# An antibody Fv against a DUF6894 domain-containing protein

The target is a DUF6894 domain-containing protein from an Alphaproteobacteria bacterium.

Target sequence: MARYFFNLRSPDKFIPDTEGQEFANLVAAKEDGLIAVREILSELVKSGGVIDTSALEITDASGTVRATIPLRQALRFSAE

Starting Fv, VH and VL: VH: EVQLVQSGAEVKKPGESLNISCKASGYSLTDLLLAWVRQLPGKGLEWMGIIRVSKSNMRYSPSFQGQVTISADKSISTAYLQWRSLKASDSAVYYCARQARFFRYLDLWGRGTLVTVSS VL: QSVLTQPPSVSGAPGQRVTISCAGSSSNLGAGANVYWYQQLPGTAPKLLIYGNTNRHSGVPDRFSGSKSGTSASLAITGLQAEDEADYYCQSVDGPGSGDYVFGTGTKVTVL

Folding the sequences together gives this model.
């Protein structure tokens, strides 16, 4: 078990996760992180907001970034 | 479009067991965090605990530890709140609510289950 | 441990501004925990208004706004309307790293 933090880094601001969550490992944290990104995207779509270059940064307890999930990367489009 | 559908109102006597349910429709429960919230008659909201359905990993408020059991059956997208032996003081409305992964808010609420424990 | 204290009631005339305080402690709001606000109309389930201290949830009117400073938070309602008459709860996380939720004591808003 290790504690990981889901922070949102935007071009003009940073939203830290001050609480963190326990996960079995980094892989589990990344799986949950993708779901978190989809939630953020859902709220942006509902509000008519801009999907910019923001990314979810997954850090460990020391503050080291262990994974980064760009919001755009979680979007899927059909082939034309 | 996800809905939380709670089981119907219950009228029980002290000492009886009870299991109330919260079923998520239109979404896979394996990805959900579900909280239980009690509201005593005429009182405020009390967070009882939470379950990560996919792992059956639950955590209880200290006030409710040992008083109730929170569980889930991911195969039918359902979470449960259970008592072995009801008390009159358990009479309340019980809500289930979805906890968001990033935002941590409770954005989707069931309608509540009224539990009445009395003769 | 942590208690989020709200006034039992506040009141205002239509069109006025009311504010609801939420007093926390060094272990929750003072430690950087986010504040959330919920509205509960009579006989209904609570509804999310504000998350992350200041962000309005989708569909919430502009007249609702949240703020946080130090160990306290506040919900403001401007242009008060009859349908704003409800109970309001703040919510935060209790204790560092626990993830446990705590609700405020609740405030009844009365429209005069």
């Amino acid at each position: 078990m290790a504690r990981y933090f889901f922070n949102l880094r935007s071009p003009d601001k940073f939203i830290p996760d001050t609480e963190g969550q326990e996960f079995a490992n980094l892989v589990a944290a990344k799986e949950d992180g993708l779901i978190a990104v989809r939630e953020i995207l859902s709220e942006l779509v509902k509000s008519g907001g801009v999907i910019d270059t923001s990314a979810l940064e997954i850090t460990d307890a020391s503050g080291t970034v262990r994974a980064t999930i760009p919001l755009r990367q979680a979007l899927r489009f059909s082939a034309e | 479009e996800v809905q939380l559908v709670q089981s119907g109102a219950e009228v029980k006597k002290p000492g009886e067991s009870l299991n109330i349910s919260c079923k998520a429709s239109g979404y896979s429960l394996t990805d959900l965090l579900l909280a239980w919230v009690r509201q005593l008659p005429g009182k405020g909201l009390e967070w009882m605990g939470i379950i990560r359905v996919s792992k059956s990993n639950m955590r209880y408020s200290p006030s409710f530890q040992g008083q109730v059991t929170i569980s889930a059956d991911k195969s039918i997208s359902t979470a449960y709140l259970q008592w072995r032996s009801l008390k009159a003081s358990d009479s309340a409305v019980y809500y289930c609510a979805r906890q968001a992964r990033f935002f941590r808010y409770l954005d989707l609420w069931g309608r509540g289950t009224l539990v009445t424990v009395s003769s | 441990q942590s208690v989020l204290t709200q006034p039992p009631s506040v009141s205002g005339a239509p069109g006025q501004r009311v504010t609801i305080s939420c007093a926390g402690s060094s272990s929750n709001l003072g430690a950087g925990a986010n504040v959330y606000w919920y509205q509960q109309l009579p006989g209904t389930a609570p509804k999310l208004l504000i998350y992350g201290n200041t962000n309005r949830h989708s569909g919430v009117p502009d007249r609702f706004s949240g703020s946080k400073s130090g160990t306290s938070a506040s919900l403001a309602i401007t242009g008060l309307q009859a349908e704003d008459e409800a109970d309001y709860y703040c919510q935060s996380v209790d204790g560092p790293g626990s993830g446990d939720y705590v609700f405020g004591t609740g405030t009844k808003v009365t429209v005069l």

Nothing here is measured: every structure and every change in binding is a model's prediction.

## CDR-H3 and the light-chain loops

Round 1. Computed for VH p.Phe102Lys (numbering is sequential along each chain): much weaker binding to the target. In the starting design, this CDR-H3 phenylalanine lies against a hydrophobic patch of target Phe6, Leu8, Ala36, Ile40 and Leu56, with a backbone hydrogen bond to target Glu39. The lysine variant cannot be placed reliably, plausibly because a charged amine is costly to bury among such residues. The starting design remains the current lead.

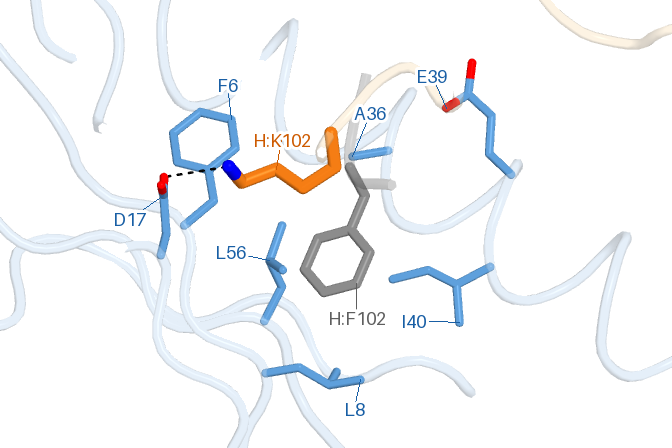
VH p.Phe102Lys, with the old side chain gray, the new one orange and target residues including Phe6, Leu8 and Ile40 blue. Throughout, dashed lines are the polar contacts of just the one model drawn; the text goes by what most predictions agree on, which may be fewer bonds.

Round 2. When VH p.Phe103Trp and VL p.Gly97Leu are introduced into the current lead, predicted binding declines. VH Phe103 rests on target Ile40 and Glu43, while VL Gly97 in CDR-L3 grazes target Glu19. Both substitutions add bulk and may crowd the interface, but the variant has no dependable pose and neither can be singled out.

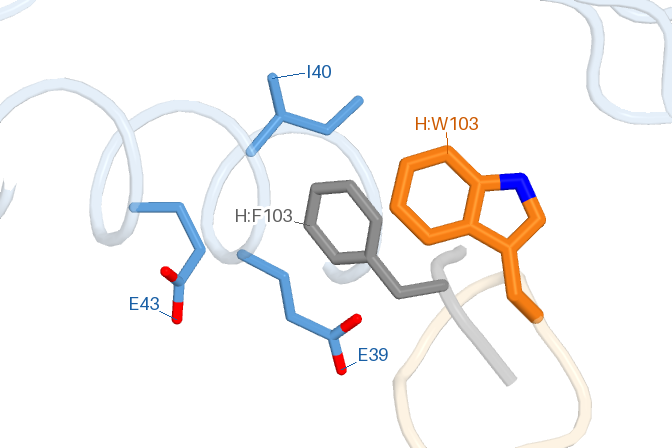
VH p.Phe103Trp laid onto the earlier pose, beside target Glu39, Ile40 and Glu43.

Round 3. As for VL p.Asn34Leu, the Fv is predicted to end up binding worse. This CDR-L1 asparagine has no stable target contact in the current lead, and the variant's placement is uncertain, so contacts do not explain the loss.

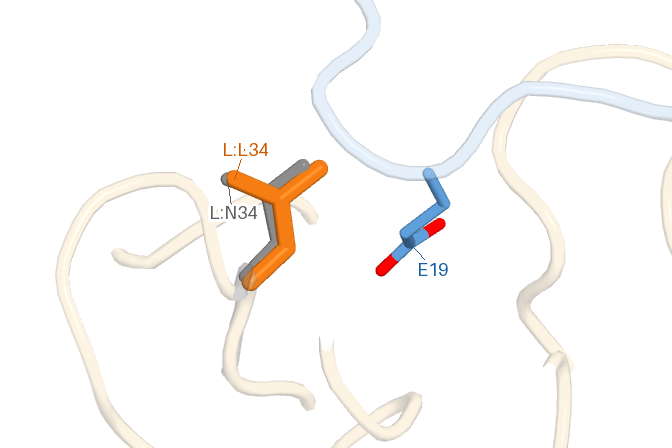
VL p.Asn34Leu laid onto the earlier pose, with target Glu19.

Round 4. Variant VH p.Tyr105Arg gives a large gain in predicted affinity. The CDR-H3 tyrosine's hydrogen bond to target Glu43 becomes a salt bridge, suggesting that this acidic stretch of helix prefers a positive partner. The pose also shifts, which may contribute. VH Phe103 moves from target Ile40 and Glu43 to Ile15 and Asp17, VH Phe102 leaves target Phe6, and VL Asn34 gains a hydrogen bond to target Asp17. This variant becomes the current lead.

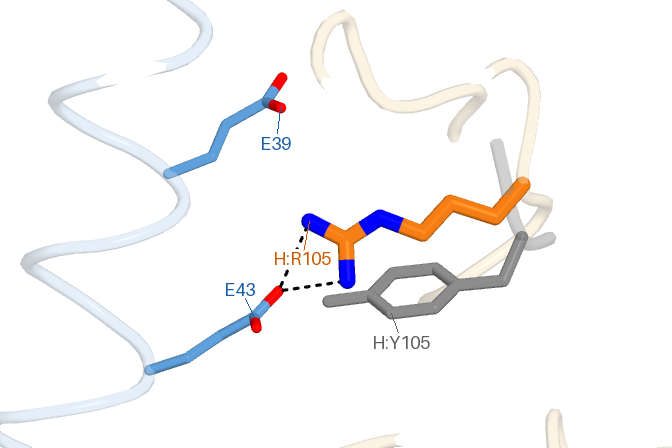
VH p.Tyr105Arg with target Glu39 and Glu43.

## The hydrophobic patch and its acidic neighbours

Round 5. Should VH p.Phe102Ala and VL p.Tyr36Gln be adopted, the target is expected to be held far more weakly. The phenylalanine packs against target Leu8, Ala36, Ile40 and Leu56, whereas alanine only skims the helix. In CDR-L1, the glutamine loses the tyrosine's faint contact with target Glu19, and VL Asn34 trades its bonds to target Asp17 and Glu19 for one to the Pro16 backbone. The missing VH ring is the likelier cause, though it is not isolated here. Neither substitution is kept.

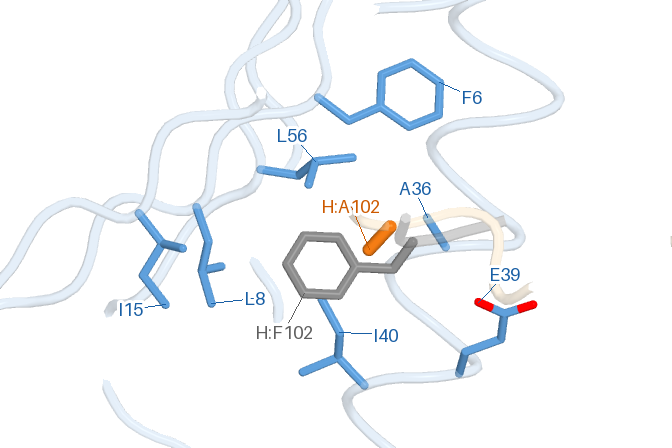
VH p.Phe102Ala with target residues including Leu8, Ala36, Ile40 and Leu56.

Round 6. Computed for VH p.Arg104Val: much weaker binding. This CDR-H3 arginine forms a salt bridge with target Glu19 and lies along Gln21. Valine, short and uncharged, hardly reaches either, so the position appears to need length, positive charge or both.

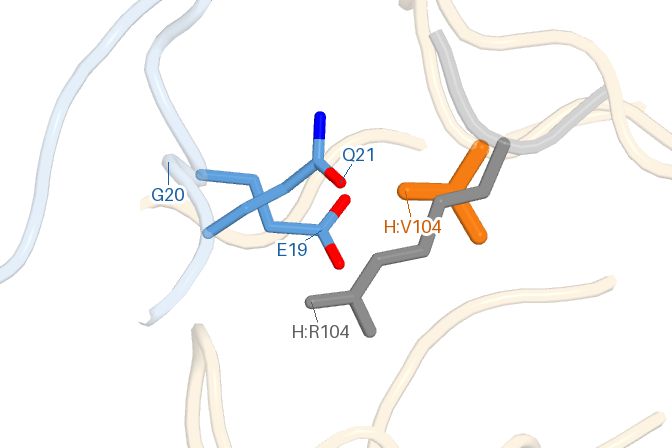
VH p.Arg104Val with target Glu19, Gly20 and Gln21.

Round 7. When VH p.Arg52Lys and VH p.Arg101Ser enter the current lead, modelled binding declines. Both arginines, in CDR-H2 and CDR-H3 respectively, form salt bridges with target Asp32. VH Lys52 keeps the charge but makes no lasting contact. VH Ser101 hydrogen-bonds to target Asp32 and retains the packing on Ile35 and Ala36 and the backbone bond to Glu39. Lost charge pairing probably explains the decline, although each substitution's share is unknown.

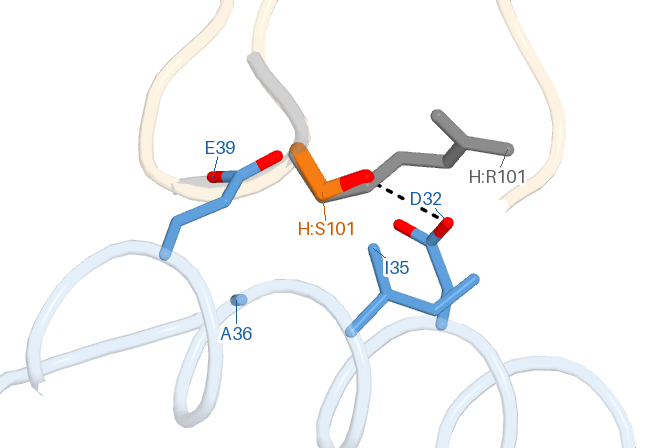
VH p.Arg101Ser with target Asp32, Ile35, Ala36 and Glu39.

Round 8. As for VH p.Phe102Leu with VL p.Val93Arg, the Fv ends up binding worse in the prediction. Of the phenylalanine's packing partners, leucine keeps only target Ile40. In CDR-L3, the arginine preserves the valine's packing on target Glu19 and adds a salt bridge to it, but also approaches the positive target Arg3. Elsewhere, VH Arg104 gains a bridge to target Asp17 while VH Arg105 loses its bridge to target Glu43.

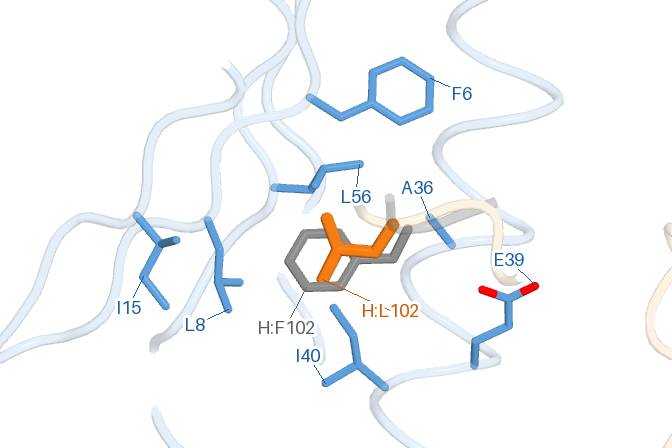
VH p.Phe102Leu in the paired variant, with target residues including Leu8, Ala36 and Ile40.

Round 9. Variant VH p.Phe102Leu, on its own, gives a large loss in predicted affinity. Leucine reaches target Phe6 and Ile40 but gives up Leu8, Ala36, Leu56 and the backbone bond to Glu39. The bridge from VH Arg52 to target Asp32 also goes. Hydrophobicity alone seems insufficient, and a broad, flat ring may fill this patch better. The milder loss in round 8 suggests that VL Arg93 partly compensates there.

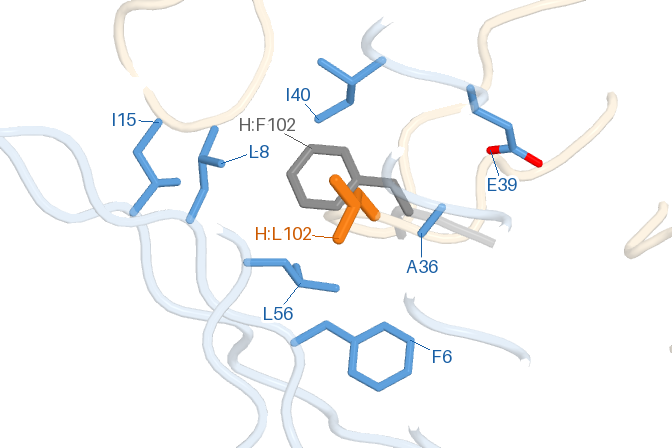
VH p.Phe102Leu alone, with target residues including Phe6, Leu8, Ile40 and Leu56.

Round 10. Should VH p.Phe102Trp and VL p.Tyr51Phe be adopted, the target is predicted to be held about equally tightly. Tryptophan covers target Phe6, Leu8, Ile15, Ala36 and Ile40, keeps the backbone bond to Glu39 and adds a hydrogen bond to the Phe6 backbone. The VL framework substitution removes a glancing contact with target Ile15, and VH Arg105 loses its bridge to target Glu43. A larger aromatic appears to fit, with gains and losses perhaps cancelling. The current lead is still the round 4 design.

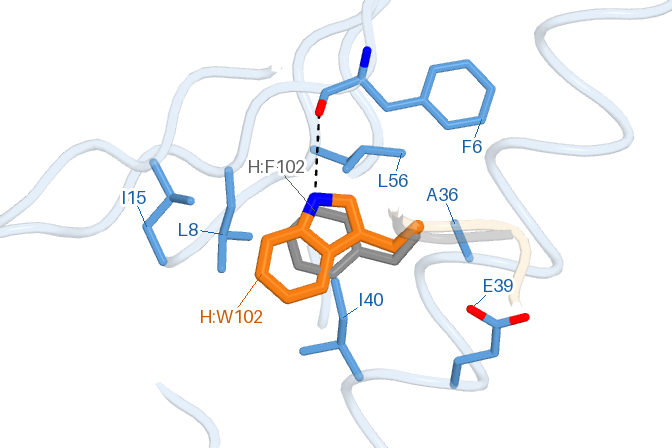
VH p.Phe102Trp with target residues including Phe6, Leu8, Ile15 and Ile40.

## Around target Glu19 and Glu39

Round 11. Computed for VH p.Ala100Leu with VL p.Gly32Asp: much weaker binding. VH Ala100 in CDR-H3 just brushes target Glu39, and VL Gly32 in CDR-L1 makes a backbone hydrogen bond to target Thr18. No trustworthy pose emerges for the variant. Leucine may be too bulky, or aspartate may be repelled by target Asp17 and Glu19.

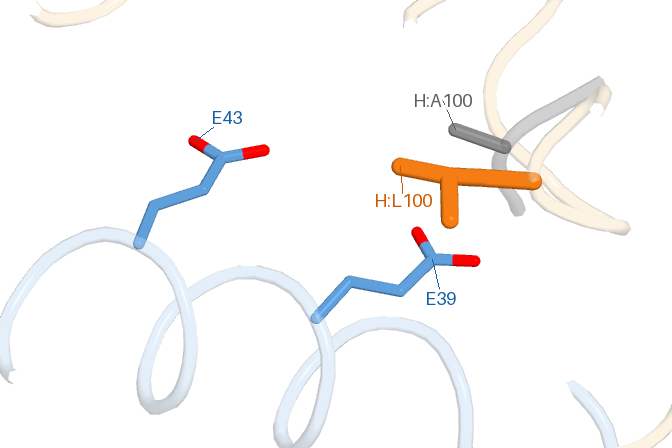
VH p.Ala100Leu laid onto the earlier pose, with target Glu39 and Glu43.

Round 12. When VH p.Ala100Ser and VL p.Asn34Val are introduced, predicted binding declines steeply. VH Ala100 has only its marginal contact with target Glu39, but VL Asn34 now hydrogen-bonds to target Asp17 and Thr18, and meets Glu19 through packing and a backbone bond. A valine side chain cannot form hydrogen bonds, making it the more plausible cause. That remains an inference, since the substitutions come together and the variant's pose is unresolved.

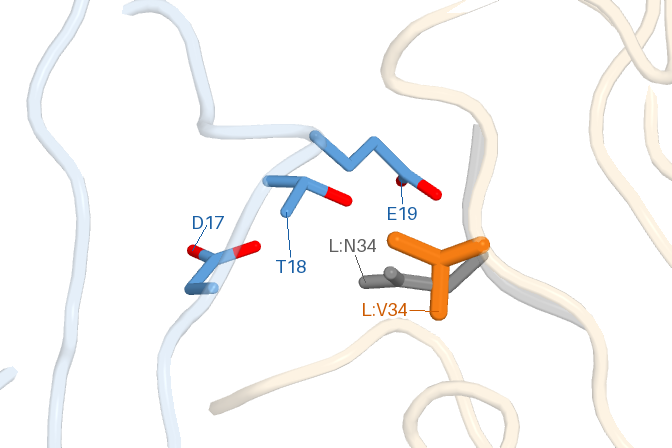
VL p.Asn34Val laid onto the earlier pose, with target Asp17, Thr18 and Glu19.

Round 13. As for VH p.Arg104Thr, the Fv is expected to bind far worse. The variant cannot be positioned with confidence, and threonine has no charge to replace the salt bridge to target Glu19. Read with round 6, this suggests that a short, neutral side chain is inadequate here whether polar or not.

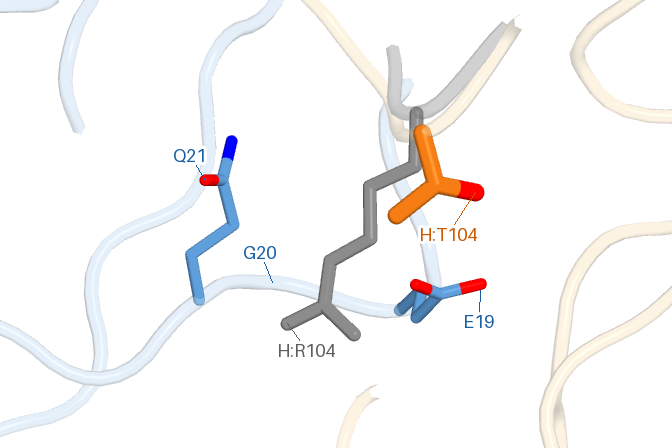
VH p.Arg104Thr laid onto the earlier pose, with target Glu19, Gly20 and Gln21.

Round 14. The variant with VL p.Pro96Thr and VL p.Gly97Ala is near parity in predicted affinity. Both original CDR-L3 residues lightly touch target Arg3, and the proline also grazes target Glu19. Their replacements make no persistent contact, while VH Arg104 comes close to the like-charged target Arg3. These peripheral positions seem to contribute little, and the round 4 design stays the current lead.

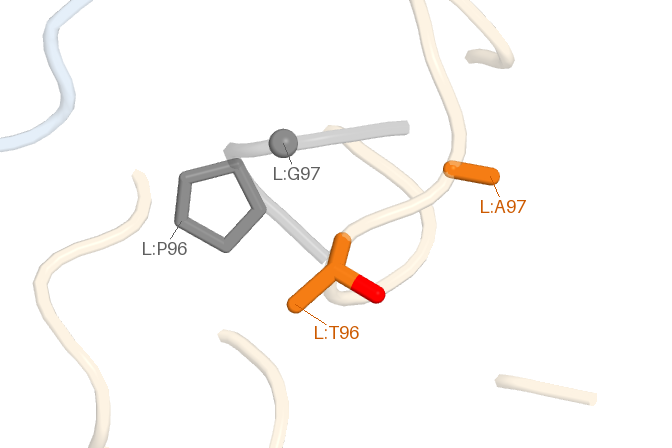
VL p.Pro96Thr and VL p.Gly97Ala, with the old binder laid onto the new pose and no target residue near enough to draw.

## CDR-H3 along the target helix

Round 15. Should VH p.Phe102Tyr and VL p.Tyr101Arg be adopted, the target is predicted to be held more tightly. VH Tyr102 preserves the ring's packing on target Leu8, Ala36, Ile40 and Leu56 and the backbone bond to Glu39. In CDR-L3, VL Arg101 just reaches target Glu19, where the tyrosine had no regular contact, and VL Gly32 gains a backbone-to-backbone bond with the same glutamate. Extra positive charge near the acidic loop may help, but neither substitution is tested alone. Both are carried into the current lead.

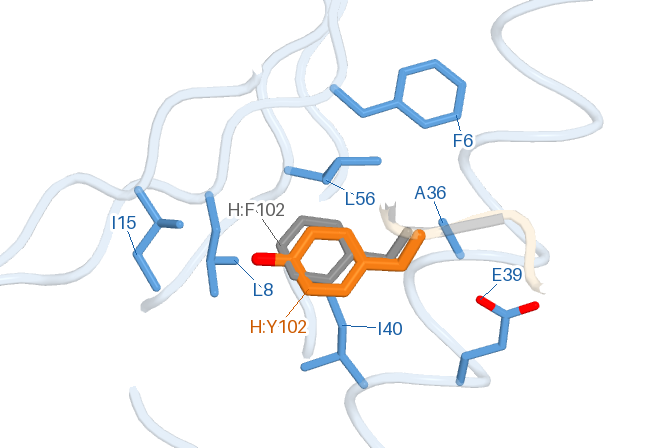
VH p.Phe102Tyr with target residues including Leu8, Ala36, Ile40 and Leu56.

Round 16. Computed for VH p.Ala100Ser with VH p.Arg101His: tighter binding. The serine turns a faint contact with target Glu39 into a hydrogen bond. The histidine exchanges the salt bridge to target Asp32 for a hydrogen bond, keeping the Ile35 packing and the backbone bond to Glu39. The pose shifts: VH Arg52 gains target Gln21 and Phe23, VH Tyr102 leaves target Leu8, and VH Phe103 leaves target Ile15 and Asp17. The new contacts may outweigh those lost, and the credit belongs to the pair. Serine's acceptance here also adds to the suspicion of VL Val34 in round 12. Both substitutions join the current lead.

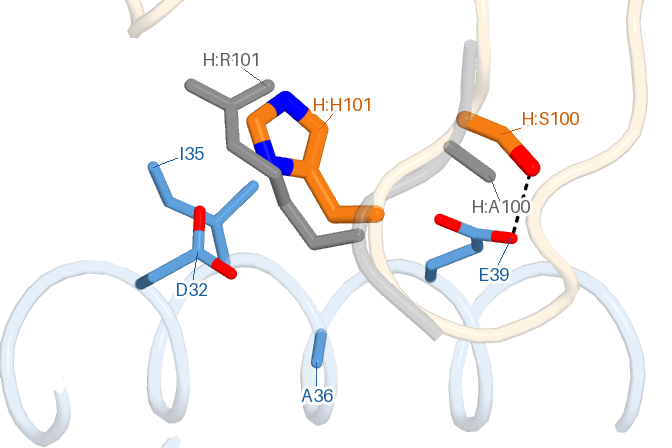
VH p.Ala100Ser and VH p.Arg101His with target Asp32, Ile35, Ala36 and Glu39.

Round 17. When VH p.Tyr102Asn is introduced into the current lead, modelled binding falls sharply. Asparagine retains target Ile40 and the backbone bond to Glu39 but loses Ala36 and Leu56. The pose moves, and VH Ser100 no longer bonds to target Glu39. A small polar side chain seems unable to cover the hydrophobic patch, so the tyrosine stays.

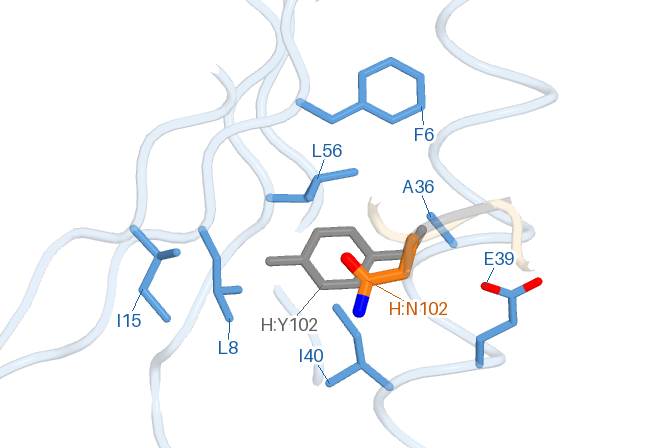
VH p.Tyr102Asn with target residues including Ala36, Glu39, Ile40 and Leu56.

Round 18. As for VH p.His101Asp with VH p.Tyr102Ile, the Fv is predicted to end up binding far worse. In a shifted pose, isoleucine still meets target Ala36, Ile40 and Leu56 and adds Phe6. The aspartate contacts target Phe6 and Gln21 but puts negative charge beside Asp32, the histidine's former partner. VH positions 100 to 103 all lose their hydrogen bonds to target Glu39, though VH Arg98 gains a salt bridge to it. Repulsion and the lost bonds could both contribute, and neither substitution is kept.

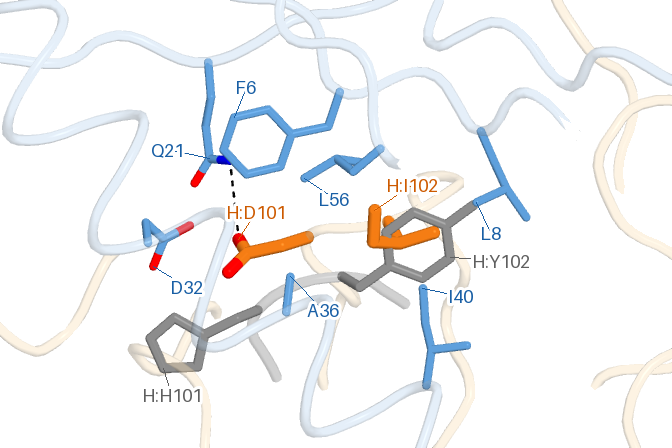
VH p.His101Asp and VH p.Tyr102Ile with target residues including Phe6, Gln21, Asp32 and Ile40.

## The interface as a whole

The best design overall is the round 16 lead, predicted to bind far better than the start and modelled with a confident interface. It carries VH p.Ala100Ser, VH p.Arg101His, VH p.Phe102Tyr, VH p.Tyr105Arg and VL p.Tyr101Arg.

Final Fv: VH: EVQLVQSGAEVKKPGESLNISCKASGYSLTDLLLAWVRQLPGKGLEWMGIIRVSKSNMRYSPSFQGQVTISADKSISTAYLQWRSLKASDSAVYYCARQSHYFRRLDLWGRGTLVTVSS VL: QSVLTQPPSVSGAPGQRVTISCAGSSSNLGAGANVYWYQQLPGTAPKLLIYGNTNRHSGVPDRFSGSKSGTSASLAITGLQAEDEADYYCQSVDGPGSGDRVFGTGTKVTVL

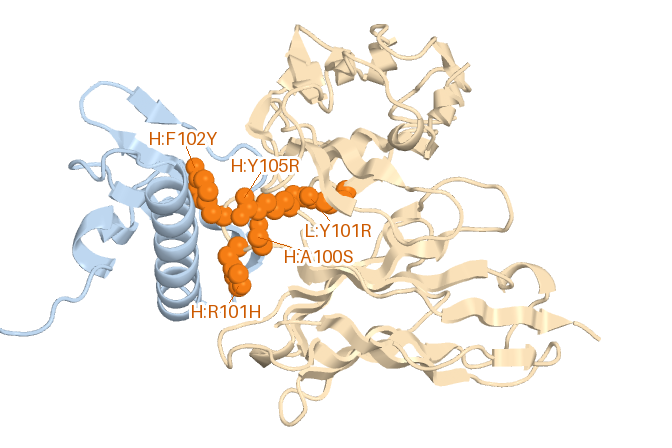
The final complex, with the target pale blue, the binder pale orange and side chains that differ from the start as orange spheres.

The predictions favor an interface carried by CDR-H3, with an aromatic ring at VH position 102 against the target patch around Ala36, Ile40 and Leu56. Phenylalanine and tyrosine both serve, and tryptophan appears tolerated. Beside the ring, they favor serine and histidine together at VH positions 100 and 101, hydrogen-bonding to target Glu39 and Asp32, with the loop's backbone bonds to Glu39 intact.

Around this core, they favor arginines that reach the target's acidic residues: VH Arg105 for Glu43 and VH Arg104 for Asp17 and Glu19. VH Arg52 at target Asp32 and VL Arg101 at target Glu19 also form salt bridges in the final model, though their support comes only from paired substitutions.

The predictions argue against non-aromatic residues at VH position 102, short neutral ones at VH position 104 and hydrophobic replacements for VL Asn34. Less certainly, because these changes come in pairs, they disfavor bulky replacements at VH positions 100 and 103, and new aspartates facing target Asp32 or the acidic loop from Asp17 to Glu19.